An exposed phenylalanine jutted from a helix of the target, the 4a-hydroxytetrahydrobiopterin dehydratase of Oceanospirillaceae, at a site that also took in a strand edge and its neighbouring loops. All structures and binding changes described here were calculated from modelled interfaces, not measured.

The target sequence was MTDVLTEEELKSHLIRYPEWHRESVGGVACVRRIWIFDNFIDAFRFAGRVAELAEKYNHHPQLTVSWGELAVAWWSHDAGGVTQADLEMVALCDHLST

The starting minibinder, of 66 residues, was MDELSEEEFKEEVIRLYKMFASSPDPQTIIFKLAKDEFSEEFREFLEEQFEKYKDKFEVEFYDADN

Predicted structure:
Amino acid sequence: MTDVLTEEELKSHLIRYPEWHRESVGGVACVRRIWIFDNFIDAFRFAGRVAELAEKYNHHPQLTVSWGELAVAWWSHDAGGVTQADLEMVALCDHLST
Amino acid sequence: MDELSEEEFKEEVIRLYKMFASSPDPQTIIFKLAKDEFSEEFREFLEEQFEKYKDKFEVEFYDADN
Repeated sequence: MTDVLTEEELKSHLIRYPEWHRESVGGVACVRRIWIFDNFIDAFRFAGRVAELAEKYNHHPQLTVSWGELAVAWWSHDAGGVTQADLEMVALCDHLST
Repeated sequence: MDELSEEEFKEEVIRLYKMFASSPDPQTIIFKLAKDEFSEEFREFLEEQFEKYKDKFEVEFYDADN
């Protein structure tokens, strides 16, 4: 039995998080946001802040760090999709940038 | 804006690895790096670290002019 959100539930939640989009990583549903920065160092430092949140709550995203860009993708591996725990991390990440 | 020295960057890379290595999740950290932003010596350091930590780190170096 899985606690993966249905597509309808996910769509409803994402209305509140307009920068986050439903995507796929390796065939598994995820939610993903890209932050834009002026350079590599700012993206790298923000990735460190996201990693600290991940460690604090023991729930880890896929991070992609490049020049001027950080991409963060959340999903729950054991569940095989996006769960409420992932949405909680979405909210925490959005709060970092405010 | 503060600049990271190569030593500070090395330390931060290791710190990030340790935070992800504590987790059984398959999520990783991917670095997509322009070669001309880093010295050859530092790129070699990063490749060595990422090979050592390849269960959680992936690195791609690219030419910004291509």

The binder's first helix lay against target Phe44 and Ala51, while its first strand paired with the backbone of target Leu63 and Val65. Each design was made from the best so far, termed the parent. Mutations always refer to the binder.

The first design changed arginine 15 to lysine, methionine 19 to glutamine and phenylalanine 31 to asparagine. These had respectively formed a salt bridge with target Glu52, lain against target Ala51, Glu52 and Glu55, and covered target Phe40, Phe44 and Val65. Predicted binding was greatly reduced, and no reliable complex emerged. Placing polar asparagine against a hydrophobic patch was one plausible cause.

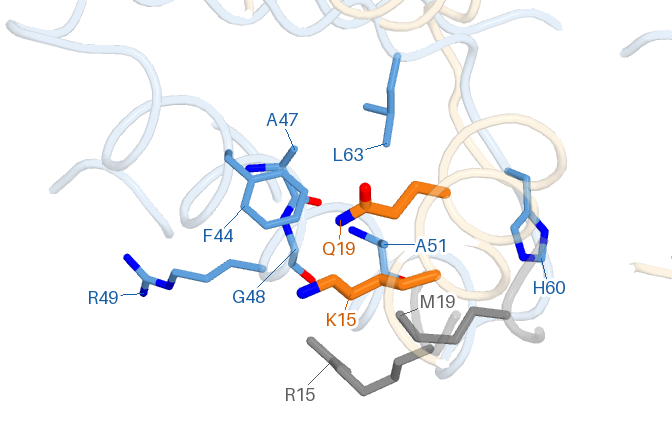
Methionine 19 to glutamine and arginine 15 to lysine, superimposed on the parent's pose (old side chains gray, new orange), with target Phe44, Ala51 and His60 in blue. Only one of the repeated predictions is pictured each time, with dashes for its possible hydrogen bonds; a bond that most other predictions lack is treated as absent in the text.

The second design combined phenylalanine 9 to valine, valine 13 to alanine and leucine 16 to phenylalanine, all facing target Phe44, though position 13 only grazed it. It was predicted to bind much worse. The new ring reached target Ala47 and Gly48, but binder Met19 lost its backbone hydrogen bond to target His60, suggesting that the redistributed bulk shifted the helix.

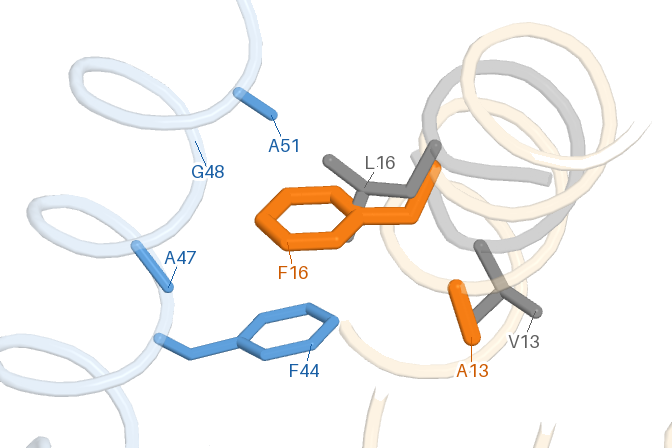
Leucine 16 to phenylalanine and valine 13 to alanine, beside target Phe44, Ala47 and Gly48.

Next came serine 22 to tyrosine, isoleucine 30 to serine and leucine 33 to tyrosine. The serine had hydrogen-bonded to target Glu55, the isoleucine had covered target Gln62 and Thr64, and the leucine had met target Phe40. The calculation strongly disfavored this design and could not place it reliably. Losing a branched, strand-forming residue may have weakened the backbone pairing.

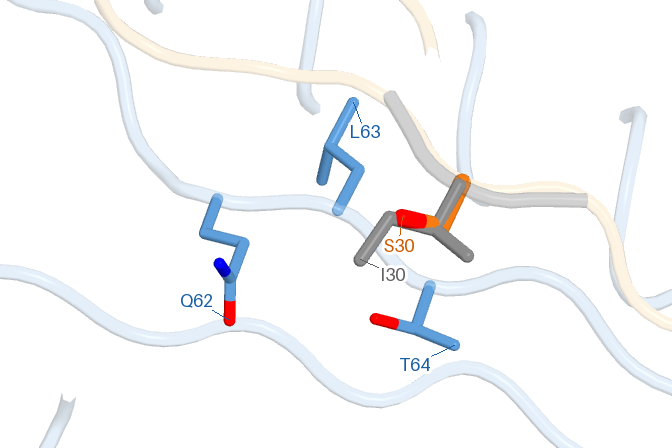
Isoleucine 30 to serine, opposite target Gln62, Leu63 and Thr64.

The fourth design carried phenylalanine 20 to tyrosine, proline 26 to aspartate and threonine 28 to valine. The ring had nestled among target Ala51, His60, Pro61 and Leu63, while the proline touched target His77 and the threonine hydrogen-bonded to target Gln62. Predicted binding was essentially unchanged. The tyrosine hydrogen-bonded to the backbone of target Pro61 and the aspartate to target His77, gains perhaps offset by losing the threonine's bonds to target Gln62.

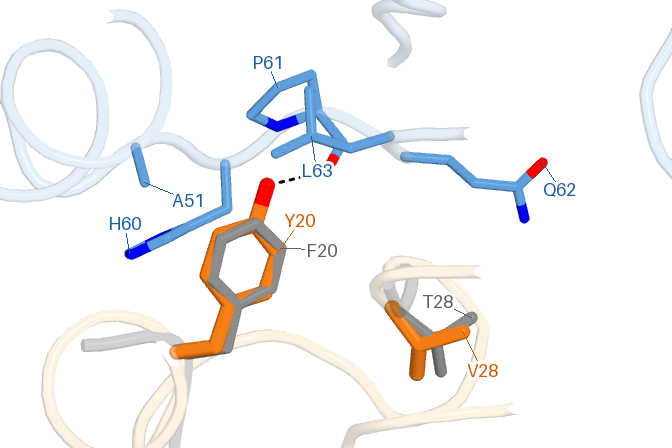
Phenylalanine 20 to tyrosine and threonine 28 to valine, near target Pro61 and Gln62.

Phenylalanine 20 to tyrosine recurred with leucine 4 to methionine, threonine 28 to lysine and phenylalanine 31 to leucine. Binder Leu4 had rested on target Ile41 and Phe44, adjoining the patch under binder Phe31. This design was predicted to bind better and became the parent. The tyrosine regained its bond to target Pro61, the methionine extended to target Arg45, and the new leucine still covered target Phe44 and Val65. Better packing was plausible, although no single mutation could be credited.

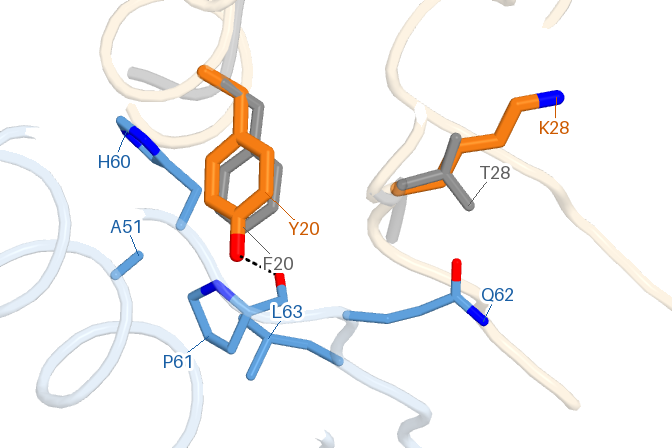
Phenylalanine 20 to tyrosine and threonine 28 to lysine, near target His60, Pro61 and Leu63.

The sixth design changed methionine 4 to isoleucine, glutamine 27 to methionine and isoleucine 30 to valine. The glutamine had fitted against target His60, Pro61, Gln62 and Trp75, hydrogen-bonding to the tryptophan's backbone. The set was computed to be unfavorable. That bond vanished, positions 27 and 30 both left target Gln62, and position 4 retained only target Ile41, so several losses may have added up.

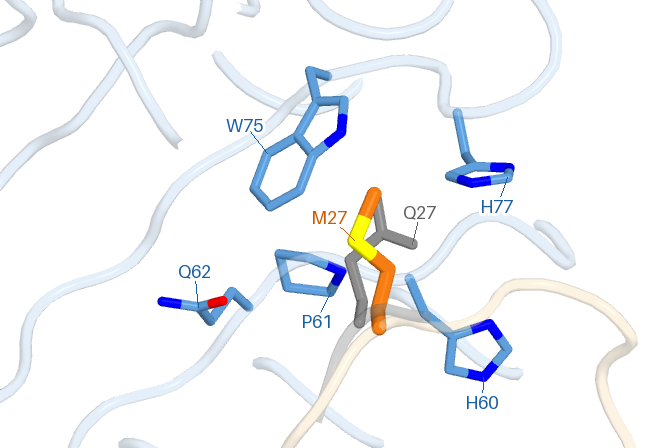
Glutamine 27 to methionine, among target His60, Gln62 and Trp75.

Isoleucine 30 to valine was then combined with glutamate 3 to glutamine and leucine 16 to valine. The glutamate had skimmed target Arg45, and the leucine had contacted target Phe44. Predicted binding stayed about level, and the parent was retained. Binder Val16 still met target Phe44 and binder Val30 kept the strand pairing, hinting that the preceding decline owed more to positions 4 or 27.

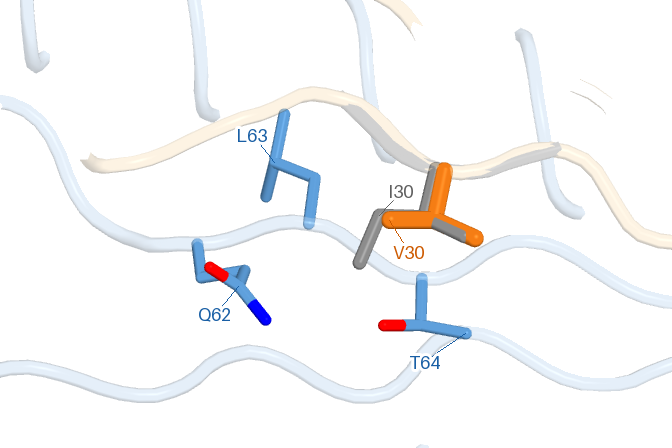
Isoleucine 30 to valine, beside target Gln62 and Thr64.

The eighth design introduced methionine 1 to asparagine, glutamate 3 to glycine and lysine 32 to isoleucine. Only the lysine had been firmly engaged, lying on target Thr64 and Ser66 and pairing with target Val65. The calculation favored these mutations, and they were carried forward. The isoleucine kept those contacts, while the glycine's backbone hydrogen-bonded to target Arg45. A more pliable terminus or isoleucine's preference for strands could have contributed.

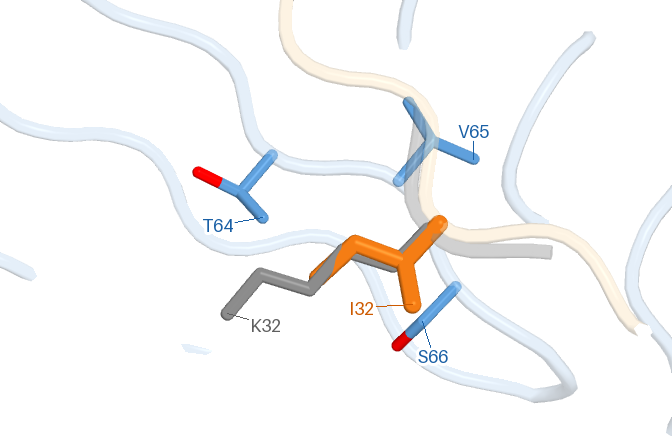
Lysine 32 to isoleucine, along target Thr64, Val65 and Ser66.

Glutamate 12 to lysine, tyrosine 20 to aspartate, serine 23 to threonine and isoleucine 32 to leucine followed. The glutamate had touched target Phe44, the tyrosine and serine target His60, and the isoleucine the target strand. Together they were predicted to impair binding severely, leaving no dependable pose. Burying a short, charged aspartate in place of a ring was probably costly.

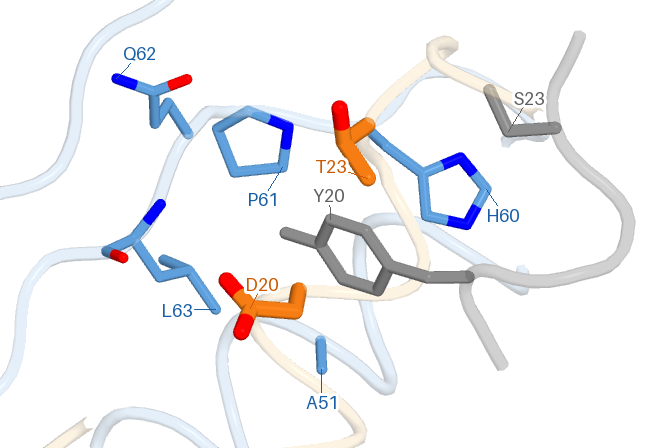
Tyrosine 20 to aspartate and serine 23 to threonine, superimposed on the parent's pose near target His60 and Leu63.

The tenth design paired glutamate 37 to leucine with alanine 64 to proline. The glutamate had brushed target Trp67, and the alanine had no stable partner. Predicted binding was improved, making this the parent. The leucine settled on target Phe40, although binder Ile32 left target Thr64. Covering the aromatic ring was the likelier benefit, but an indirect effect of the proline could not be excluded.

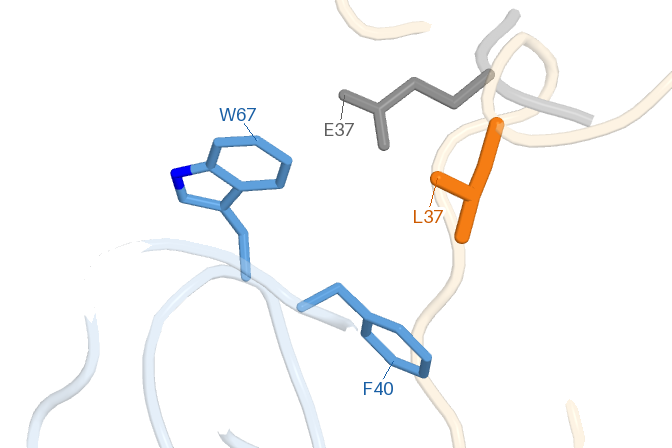
Glutamate 37 to leucine, with target Phe40 and Trp67.

Valine 13 to isoleucine and proline 26 to aspartate altered a marginal contact with target Phe44 and a firmer one with target His77. The design was predicted to bind worse. Its contacts did not explain why, since the isoleucine now packed against target Phe44 and the aspartate hydrogen-bonded to target His77.

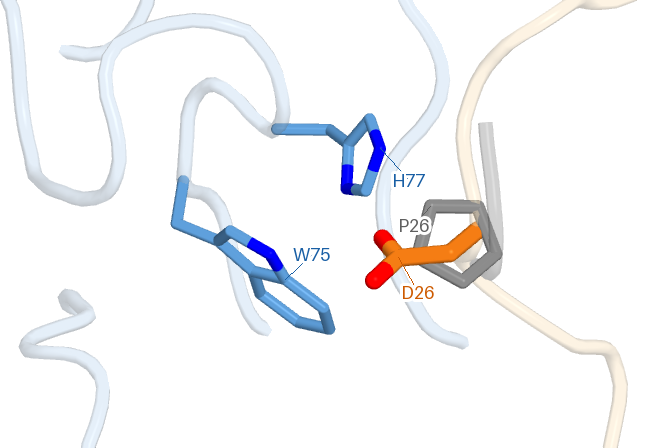
Proline 26 to aspartate, near target Trp75 and His77.

The twelfth design comprised aspartate 2 to asparagine, leucine 33 to isoleucine and glutamate 60 to serine. Only the leucine had held a consistent contact, with target Phe40. The combination was computed to be favorable and was adopted. The isoleucine preserved that contact, the serine made none, and the asparagine's backbone hydrogen-bonded to target Arg45. Removing two negative charges might also have suited this acidic target.

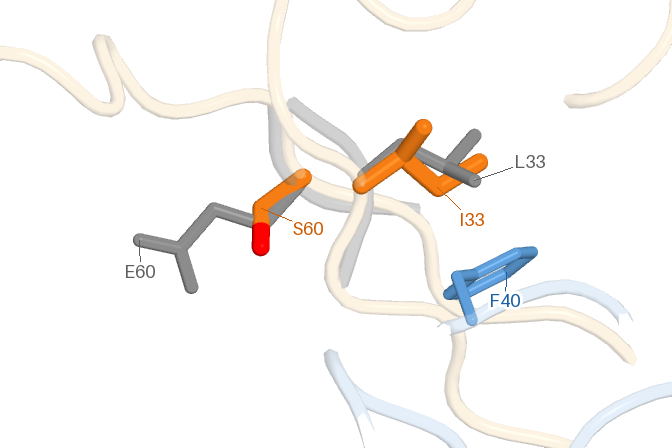
Leucine 33 to isoleucine and glutamate 60 to serine, with target Phe40.

Glycine 3 to aspartate, tyrosine 20 to isoleucine, isoleucine 29 to valine and tyrosine 62 to phenylalanine were tested together. Binder Tyr20 and Ile29 had both pressed on target Leu63, whereas the other two were peripheral. Predicted binding was sharply reduced. Positions 20 and 29 had almost withdrawn from the target, a loss of packing that apparently outweighed the aspartate's new salt bridge with target Arg45.

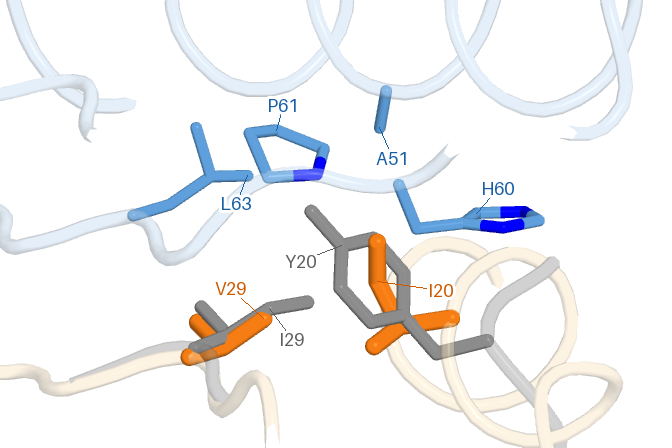
Tyrosine 20 to isoleucine and isoleucine 29 to valine, near target His60 and Leu63.

The fourteenth design changed glutamate 12 to isoleucine, tyrosine 20 to methionine, serine 22 to asparagine and leucine 31 to valine. The glutamate and leucine had shared target Phe44, the tyrosine had bonded to target Pro61, and the serine had grazed target Glu55. It was heavily disfavored by the calculation. Although the asparagine hydrogen-bonded to target Glu55, the methionine found no lasting contact and the valine fell short of target Val65, suggesting that hydrophobicity without matching shape was insufficient.

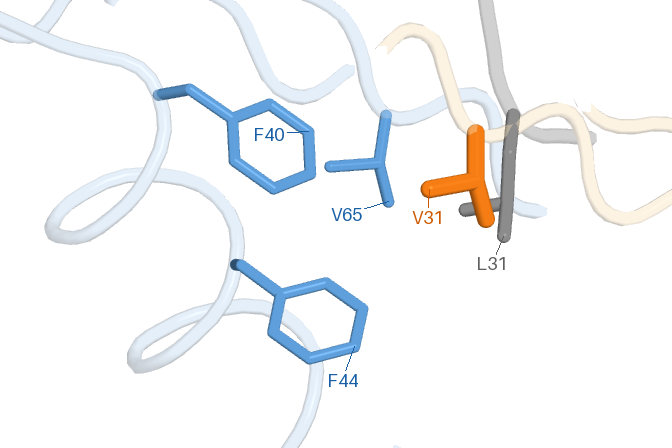
Leucine 31 to valine, facing target Phe40, Phe44 and Val65.

Another design combined serine 22 to threonine, glutamine 27 to tryptophan, isoleucine 32 to valine and leucine 37 to lysine, at positions adjoining target Glu55, Trp75, Ser66 and Phe40 respectively. It was predicted to bind far worse. The tryptophan, perhaps too bulky, lost target Gln62 and Trp75, while the lysine abandoned target Phe40 for Trp67.

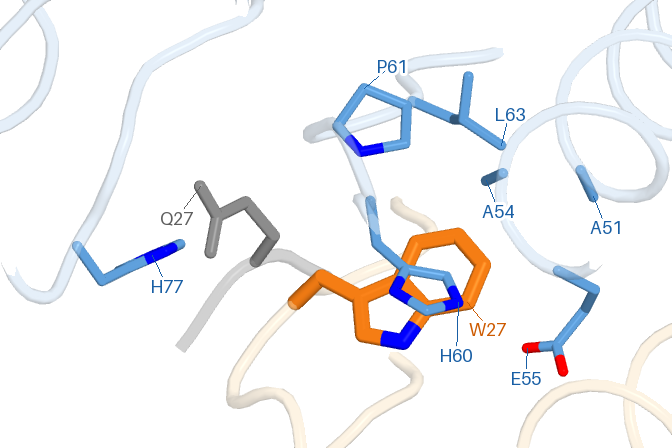
Glutamine 27 to tryptophan, near target His60, Pro61 and His77.

Asparagine 2 to tyrosine and tyrosine 20 to lysine replaced residues that had hydrogen-bonded to target Arg45 and Pro61 respectively. The pair was computed to be highly unfavorable. Neither newcomer stayed in contact, and binder Met19 lost its bond to target His60, again consistent with a need for a ring at position 20.

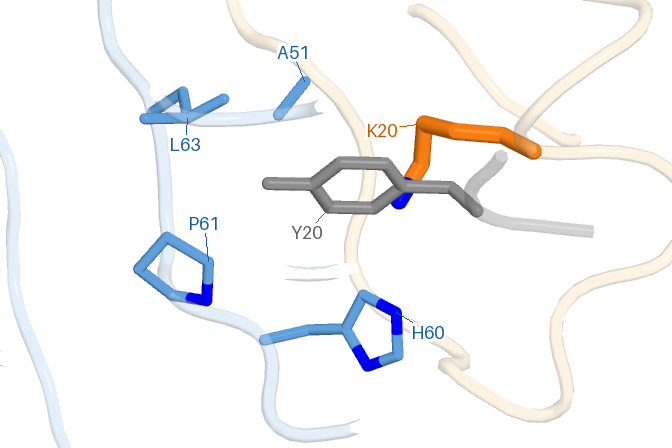
Tyrosine 20 to lysine, with target Ala51, His60, Pro61 and Leu63.

Methionine 4 to leucine, leucine 31 to phenylalanine, isoleucine 32 to lysine and leucine 37 to glutamate restored starting residues. The isoleucine had touched target Ser66, and the others the target helix around Phe40 and Phe44. The reversions were predicted to impair binding greatly. Position 4 disengaged, and the glutamate put a charge against target Phe40; either could have mattered, whereas position 31 kept its partners.

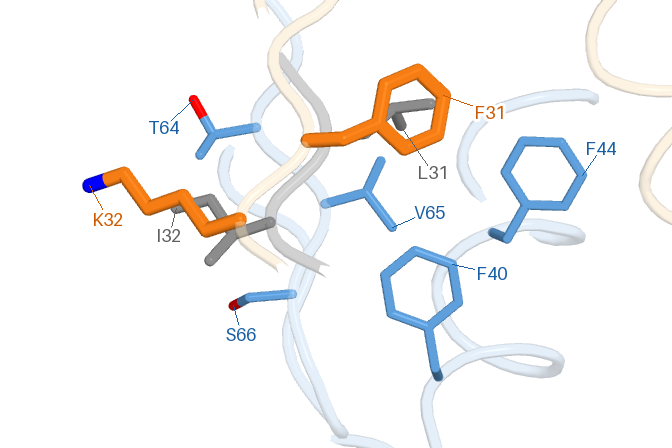
Isoleucine 32 to lysine and leucine 31 to phenylalanine, beside target Phe40, Phe44 and Thr64.

Isoleucine 29 to arginine and isoleucine 32 to alanine affected strand residues lying on target Leu63 and Ser66. Predicted binding was much reduced, with no credible bound arrangement. A charge against leucine, together with the loss of two strand-favoring side chains, probably disrupted the pairing.

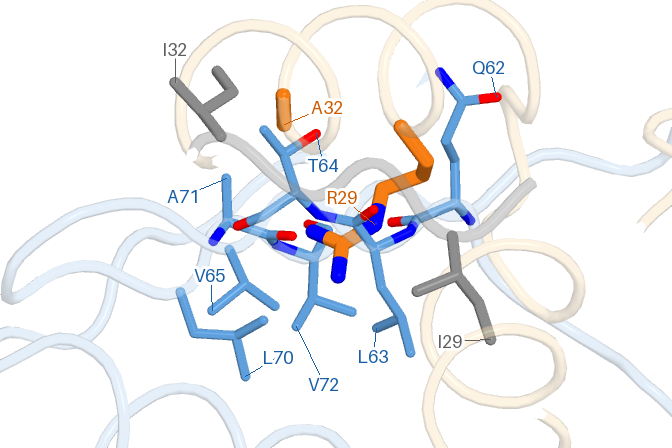
Isoleucine 32 to alanine and isoleucine 29 to arginine, superimposed on the parent's pose along target Leu63, Thr64 and Val65.

The nineteenth design carried glutamine 27 to histidine, isoleucine 29 to leucine, isoleucine 32 to lysine and lysine 54 to proline. The first three had contacted target Trp75, Leu63 and Ser66 respectively, while the fourth had no regular partner. The calculation strongly disfavored it. The histidine hydrogen-bonded to the backbone of target His60 instead of Trp75, and binder Met19 lost its own bond to target His60. The proline might also have strained the fold.

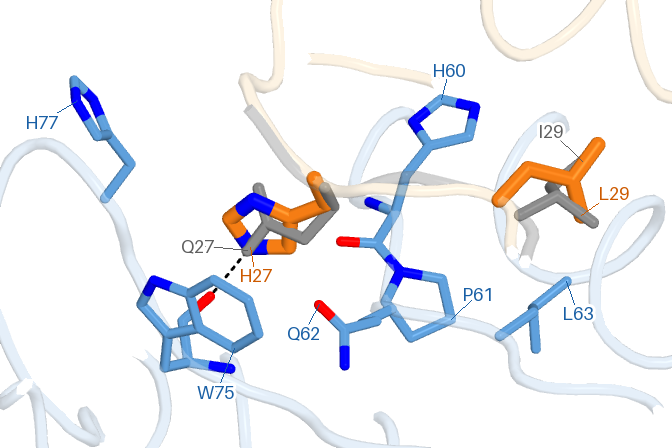
Glutamine 27 to histidine and isoleucine 29 to leucine, near target His60, Leu63 and Trp75.

The twelfth design thus remained the best. It accumulated the mutations of the fifth, eighth and tenth alongside its own, had a confidently modelled interface, and was predicted to bind far better than the start.

Its sequence was NNGMSEEEFKEEVIRLYKMYASSPDPQKIILIIAKDLFSEEFREFLEEQFEKYKDKFEVSFYDPDN

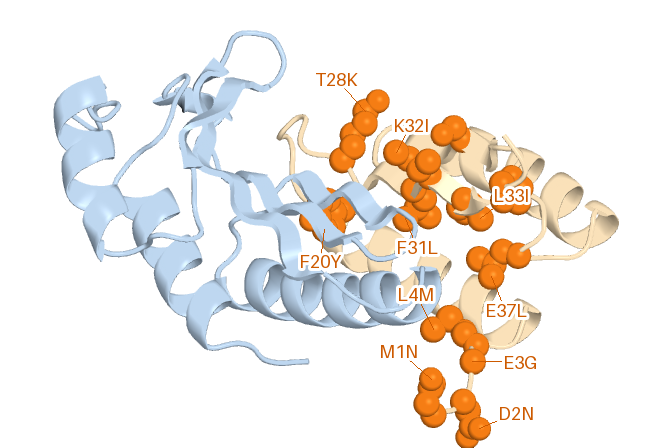
The final complex, with the target pale blue, the binder pale orange and side chains differing from the start as orange spheres.

Overall, the predictions favored a binder strand paired with target Leu63 and Val65, carrying isoleucines at positions 29, 30 and 32, although valine appeared tolerable at 30. They also favored hydrophobic cover over target Phe40 and Phe44, supplied by binder Met4, Phe9, Leu16, Leu31, Ile33 and Leu37. Position 20 was best served by an aromatic ring against target His60 and Leu63, with tyrosine adding a bond to the target backbone, and position 27 by a glutamine reaching target Gln62 and Trp75. Binder Arg15 and Met19 remained against target Glu52 in the best design.

The predictions disfavored designs with non-aromatic residues at 20, replacements for glutamine at 27, or shortened or polar side chains at 29 and 31, and an added hydrogen bond or salt bridge did not compensate for lost central packing. Because mutations always came in groups, these preferences were inferred from recurring patterns.